A helical minibinder against a bacterial FlgO domain-containing protein

The target, a bacterial FlgO domain-containing protein: MCNRIKIQYFSLMFVTFFTLSPLAAFAGNDPSIQGDLRTEIKIAMQALIERNTINDTYRLYDPIKGKLLHLQLVKLHEGIVKKGDYFVSCADFKDAAGNLVDLDFLVLQDGTKMIATQAIIHKANGKKRQYHLEG

The starting binder, of 91 residues: ESYNQLMKKVLKLHRQVRKLQEQKKQKQQQQGETEEAKALLKEIKRYIKYIRRKRNKAKKAKNKDENEIDFLKFLLEALYLIRKKIKKVLQ

Here is the predicted structure of the unmutated complex.
């Protein structure tokens, strides 16, 4: 699950619009996943990316488009979520046309080793996909 | 040198340190393995210095690339973990 920030809107410029809305909770991050564990999970994600990178582009088959995507890493997300017996770590990529592709990576723990097994397209061309790893 | 090349080096160091951790776990550390671990620690320290310089340069650039800075920050976080692990092998 990608780390998300909900920004409290100040409508103003106008003093009368000091919103009393609380700053939205930052979803997509389990605070118990930090330090060495967090770093190991992200290293596992990067290892999967590296194994599937050819000529500086990450190759990922998109079964909805029926195409092999050529992706460049754009942004690392901070948050990690635990979903039962696996972790989700995410990052933003761009395709050859410059469109943003939000990927979720499934990371398994095998003893002291973290193993990323697959990437799932969470969002492509501004549209959230039905099949994703977040809960 | 691209981020992919830098990360490939960090992943190699991570694999090498994990190998030495597993060897120590299964038996008493031997002199040959201790010398390998010492050499690897030196290599890791040199690479941290190199990546830190790249990050500091990126932070001082006129047209900062915040994503580049974040990538270099992550490379350092990973290297610090790897350094911690190899130091434990040498204990």
């Amino acid at each position: 699950m990608c780390n998300r920030i909900k920004i409290q809107y100040f409508s103003l410029m106008f003093v009368t619009f000091f919103t009393l809305s609380p700053l939205a909770a930052f979803a997509g991050n389990d605070p118990s996943i930090q330090g060495d564990l967090r770093t190991e999970i992200k290293i596992a994600m990067q290892a999967l990316i590296e194994r599937n990178t050819i000529n500086d582009t990450y190759r990922l088959y998109d079964p909805i488009k029926g195409k092999l995507l050529h992706l460049q890493l754009v942004k690392l997300h901070e948050g990690i979520v635990k979903k039962g017996d696996y972790f989700v770590s995410c990052a933003d990529f761009k395709d050859a046309a410059g469109n943003l592709v939000d990927l979720d990576f499934l990371v398994l723990q095998d003893g002291t080793k973290m193993i990323a097994t697959q990437a799932i397209i969470h969002k492509a061309n501004g549209k959230k996909r039905q099949y994703h790893l977040e809960g | 040198e691209s981020y992919n090349q830098l990360m490939k080096k960090v992943l190699k160091l991570h694999r090498q340190v994990r190998k030495l951790q597993e060897q120590k776990k299964q038996k008493q550390q031997q002199q040959g393995e201790t010398e390998e671990a010492k050499a690897l620690l030196k290599e890791i320290k040199r690479y941290i210095k190199y990546i830190r310089r790249k990050r500091n340069k990126a932070k001082k650039a006129k047209n900062k690339d915040e994503n580049e800075i974040d990538f270099l920050k992550f490379l350092l976080e990973a290297l610090y973990l790897i350094r911690k692990k190899i130091k434990k092998v040498l204990q």

The site centers on a target helix, where acidic Asp36, Glu40 and Glu50 lie among Arg38, Thr39, Ile43, Gln46 and Ala47. Nearby are a loop bearing Thr53 and Asp56 and a strand running from Leu73 to Leu76. The binder meets this surface with its first and third helices. All structures here are predicted, and every outcome is computed from them rather than measured. Each mutant is made from, and compared with, the best design so far.

The first mutant has methionine in place of His14, lysine in place of Arg18 and histidine in place of Leu81. It ranks lower and is set aside. The first helix gives up both a hydrogen bond and a salt bridge to target Glu40. New hydrogen bonds from His81 to target Asp36 and Glu40 apparently do not compensate.

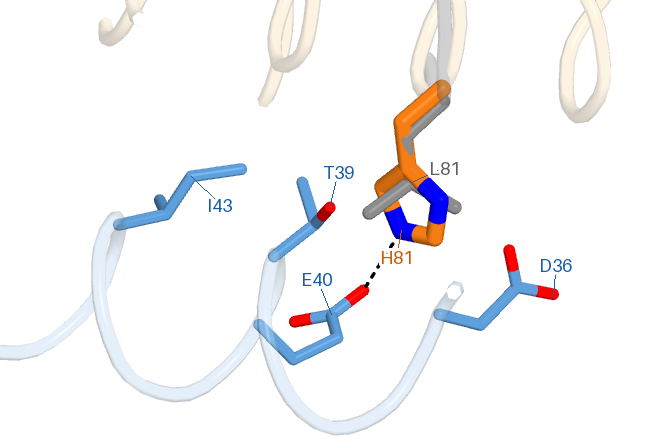
Histidine in place of Leu81 near target Asp36, Thr39 and Glu40, with the old side chain gray, the new one orange and target residues blue. Dashes in these pictures mark polar contacts in a single prediction; the description keeps to bonds found in a majority of the models.

With arginine in place of Asn4, methionine in place of Leu13 and glutamate in place of Ala39, the binder comes out ahead in the prediction, and all three changes are kept. Asn4 hydrogen-bonds to target Asp56, whereas the longer, positive arginine forms salt bridges with both Glu50 and Asp56 and rests against Thr53. It is the likeliest contributor, since the other two positions make no steady contact.

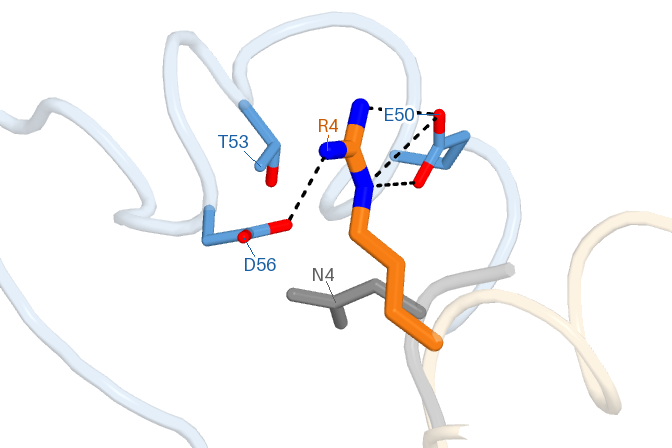
Arginine in place of Asn4, with target Glu50, Thr53 and Asp56.

Glutamate in place of both Lys8 and Asp70 is predicted to destabilize the complex, and neither change is kept. Glu8 puts a negative charge beside target Glu50, where lysine offers a positive one, and Glu70 approaches target Glu78. Repulsion at either spot could explain the loss.

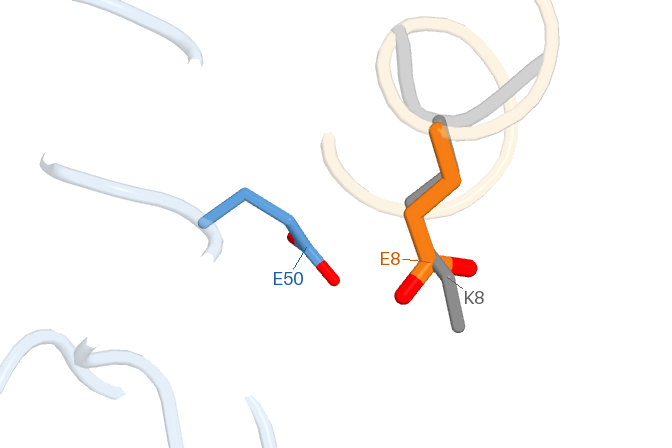
Glutamate in place of Lys8, beside target Glu50.

A mutant with phenylalanine in place of Asn67 and leucine in place of Phe74 ranks higher and becomes the best design so far. Asn67 only grazes the target strand, while the aromatic ring lies against its Leu73 and Val74. Binder Leu74 still meets target Lys42 and Gln46, but trades Ile43 for Leu76. Better nonpolar coverage of the strand is a plausible reason, and either change may supply it.

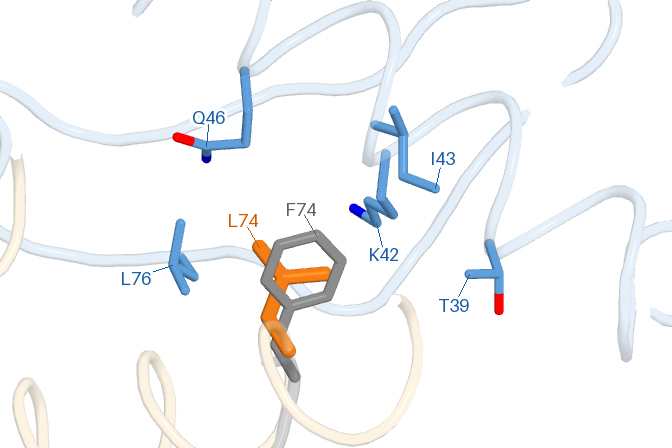
Leucine in place of Phe74, among target Lys42, Ile43, Gln46 and Leu76.

Glutamate in place of Lys25, with isoleucine in place of Thr34, is predicted to stabilize the complex, and both are carried forward. Neither position steadily touches the target, before or after. A salt bridge appears between binder Lys8 and target Glu50, but the contacts offer no direct explanation.

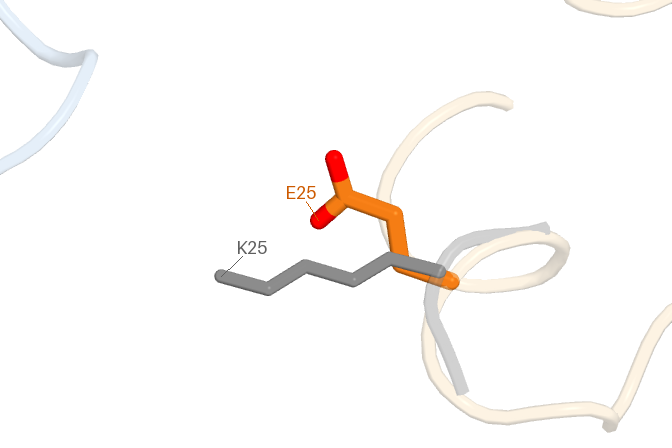
Glutamate in place of Lys25, with no target residue near enough to draw.

Phenylalanine in place of Leu11 and histidine in place of Asp70 leave the binder far behind in the prediction, and are dropped. Leu11 sits against target Ala47 and Glu50; the ring also spreads onto Ile43 and Gln46. His70 gains contacts with the strand, but binder Leu74 loses target Lys42 and Gln46. The added bulk may disturb how the two helices sit.

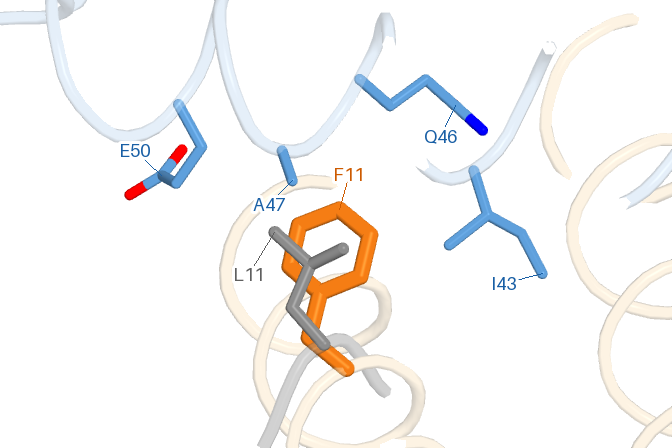
Phenylalanine in place of Leu11, with target Ile43, Gln46, Ala47 and Glu50.

With asparagine in place of Glu77 and glutamine in place of Leu81, the design ranks far lower and is discarded. The shorter, neutral Asn77 loses the salt bridge to target Arg38. Gln81 stays against target Asp36 and Thr39 and hydrogen-bonds to Glu40, but offers less nonpolar surface than leucine. Either difference may matter.

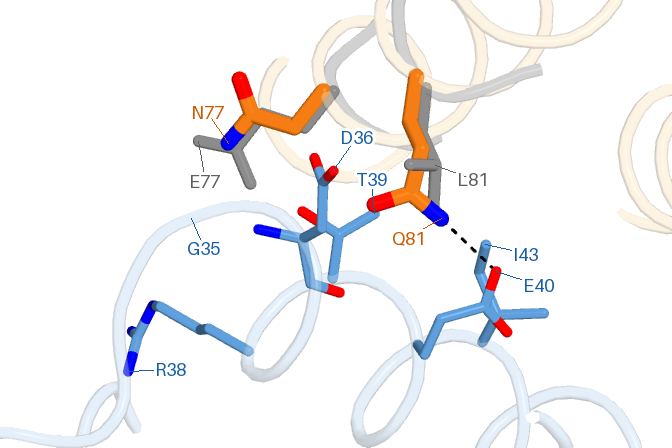
Glutamine in place of Leu81 and asparagine in place of Glu77, near target Asp36, Arg38, Thr39 and Glu40.

The next mutant carries glutamine in place of Leu11, leucine in place of Phe71 and arginine in place of Lys85. It comes out far behind in the prediction and is not kept. Leu71 preserves the contact with target Leu76, and Arg85 the salt bridge with target Glu40. Suspicion therefore falls on Gln11, which sets a polar amide against target Ala47, even though it finds a hydrogen bond to the backbone of Gln46.

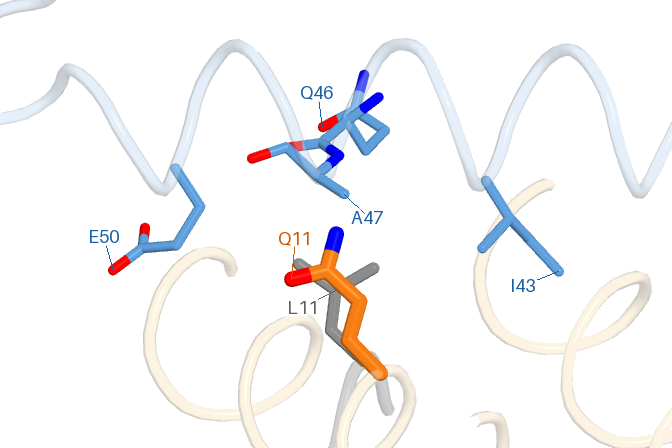
Glutamine in place of Leu11, with target Ile43, Gln46, Ala47 and Glu50.

Tryptophan in place of Arg4 and proline in place of Glu77 are predicted to destabilize the complex greatly, so both are dropped. Tryptophan covers target Ile49, Thr53 and Asp56 but cannot reproduce arginine's two salt bridges. Proline forfeits the pairing with target Arg38 and, lacking a backbone amide hydrogen, may also distort the binder's third helix.

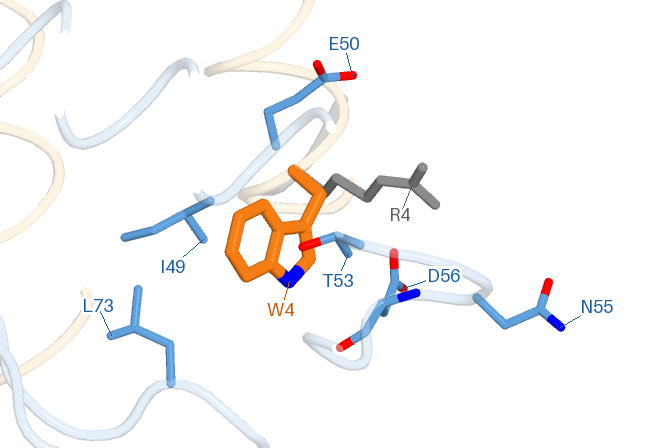
Tryptophan in place of Arg4, near target Ile49, Glu50, Thr53 and Asp56.

Methionine in place of Lys8, histidine in place of Glu77 and valine in place of Leu81 give a mutant that ranks much lower and is set aside. The salt bridges from position 8 to target Glu50 and from position 77 to target Arg38 disappear, and the shorter Val81 no longer reaches target Glu40. These losses may add up.

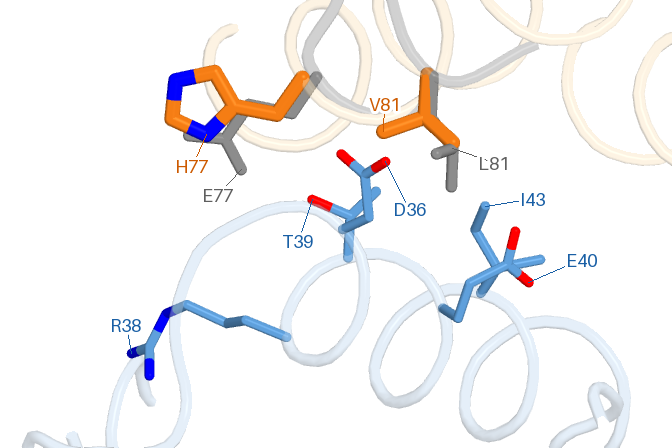
Valine in place of Leu81 and histidine in place of Glu77, near target Asp36, Arg38, Thr39 and Glu40.

With alanine in place of Leu11 and glutamine in place of Glu22, the binder falls far behind in the prediction, and neither change stays. Position 22 makes no steady contact in either form. Alanine's methyl group cannot reach target Ala47 and Glu50 as leucine does, and binder Arg4 and Lys8 each lose a salt bridge. Leu11 thus seems to help seat this end of the first helix.

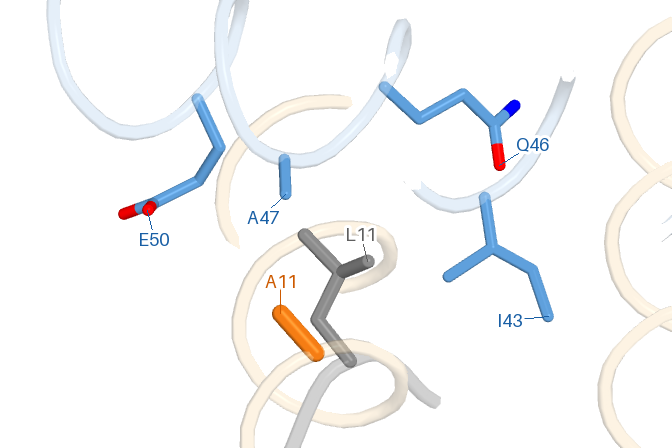
Alanine in place of Leu11, with target Ile43, Gln46, Ala47 and Glu50.

A mutant combining isoleucine in place of Met7, glutamate in place of Lys8 and leucine in place of Phe67 ranks far lower and is discarded. Ile7 retains contact with target Gln46, but Glu8 parts from target Glu50, as expected of like charges. Leu67 touches only Leu73 of the target strand, where phenylalanine also spans Val74 and Lys75. Both ends of this patch probably suffer.

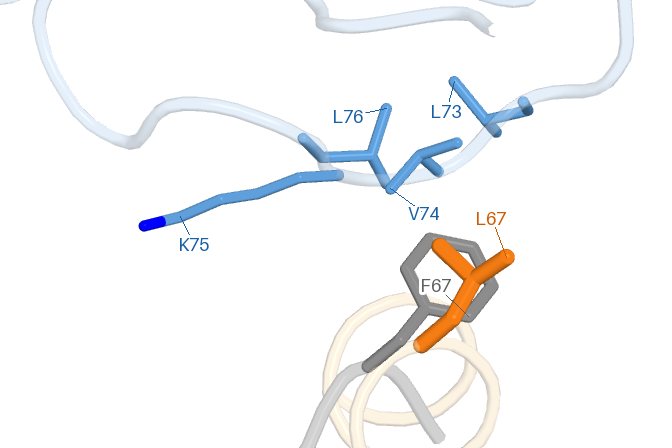
Leucine in place of Phe67, beside target Leu73 through Leu76.

Phenylalanine in place of Leu11, now with isoleucine in place of Leu81, is predicted to destabilize the complex severely, and the pair is dropped. The binder cannot be placed reliably on the target, so there are no contacts to interpret. The result does fit the earlier suggestion that a ring is too bulky at position 11.

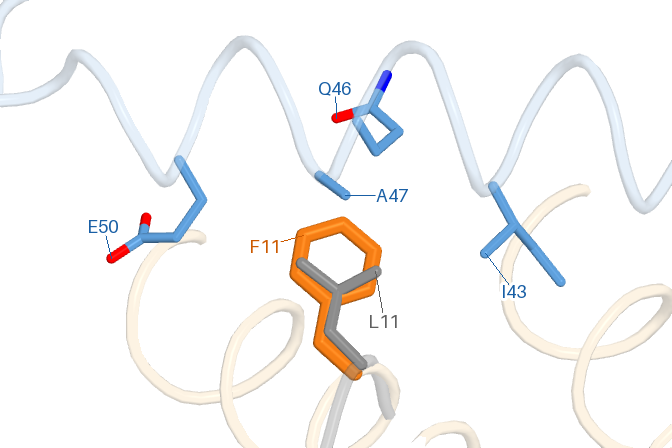
Phenylalanine in place of Leu11, with the mutant laid onto the earlier design's pose beside target Ile43, Gln46, Ala47 and Glu50.

Glutamine in place of Arg18, asparagine in place of Phe67 and lysine in place of Phe71 leave the ranking about level, and the best design so far stands. Gln18 loses the salt bridge to target Glu40 but still touches target Lys113. Asn67 and Lys71 lie along the strand and hydrogen-bond to the target backbone at Val74 and Leu73, respectively, while binder Tyr3 gains contacts. These gains may offset the losses.

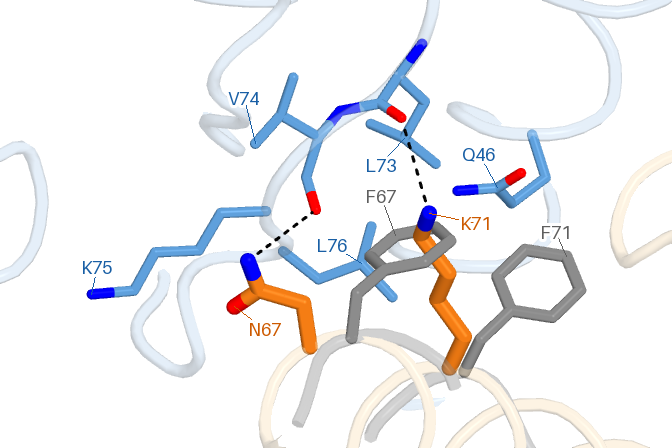
Asparagine in place of Phe67 and lysine in place of Phe71, with target Gln46 and Leu73 through Leu76.

With histidine in place of Arg4 and tyrosine in place of Leu81, the design comes out roughly even in the prediction and is not adopted. His4 exchanges salt bridges for hydrogen bonds to target Glu50 and the backbone of Asp56. Tyr81 keeps leucine's contacts, reaches target Ile43 and hydrogen-bonds to Glu40. Binder Lys8, Glu77 and Lys85 all lose their salt bridges, suggesting that other contacts can substitute for these pairs.

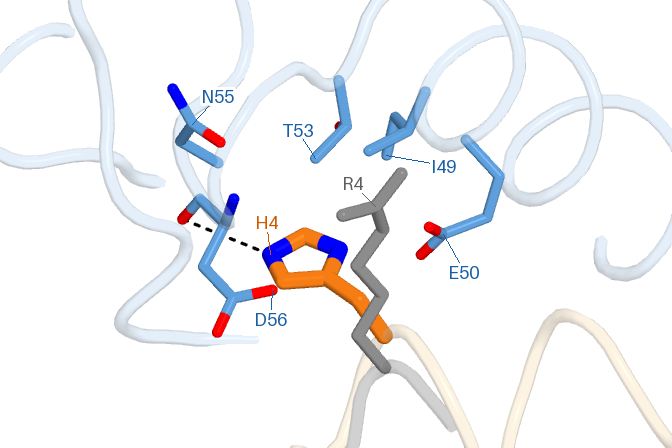
Histidine in place of Arg4, near target Glu50, Thr53 and Asp56.

Glutamine in place of Met7, together with valine in place of Phe67, ranks far lower and is not kept. Gln7 holds methionine's contact with target Gln46 and adds a hydrogen bond, whereas the small Val67 only brushes target Val74. Lost coverage of the strand is a likely cause, though a cost from the more polar position 7 cannot be excluded.

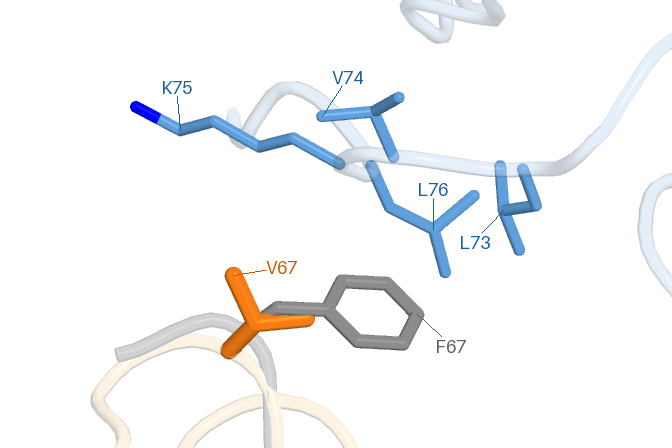
Valine in place of Phe67, beside target Leu73 through Leu76.

The best design overall carries Arg4, Met13, Glu25, Ile34, Glu39, Phe67 and Leu74. It ranks far higher than the start, and its interface is predicted with confidence.

Its sequence: ESYRQLMKKVLKMHRQVRKLQEQKEQKQQQQGEIEEAKELLKEIKRYIKYIRRKRNKAKKAKNKDEFEIDFLKLLLEALYLIRKKIKKVLQ

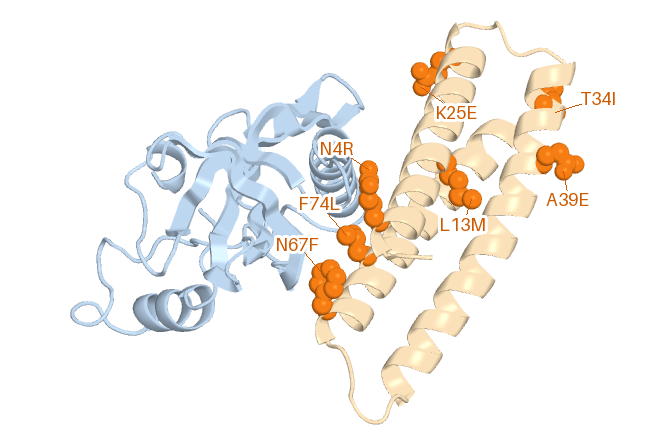
The whole final complex, with the target pale blue, the binder pale orange and the side chains that differ from the start as orange spheres.

Against this target, the predictions favor a closely fitted nonpolar center bordered by complementary charges, although changes made in groups leave each residue's share an inference. At the center, binder Met7 meets target Gln46, Ala78 meets Ile43, and Leu11 covers Ala47. Position 11 appears to need a medium-sized aliphatic side chain, since every mutant with alanine, glutamine or phenylalanine there ranks far lower. The target strand is well served by binder Phe67, Phe71 and Leu74. Polar side chains at 67 and 71 that bond to its backbone seem tolerable, while leucine or valine at 67 appears only in mutants that fall far behind. Position 81 suits leucine and may accept tyrosine.

Around this center, the predictions favor binder Arg4 and Lys8 facing the target's Glu50 and Asp56 patch, binder His14, Arg18 and Lys85 around target Glu40, binder Lys84 at target Asp36, and binder Glu77 opposite target Arg38. Individual salt bridges seem dispensable when other contacts replace them. The predictions argue against an acid at position 8, a neutral residue at 77, and any trade that adds contacts at the expense of the fit around Leu11.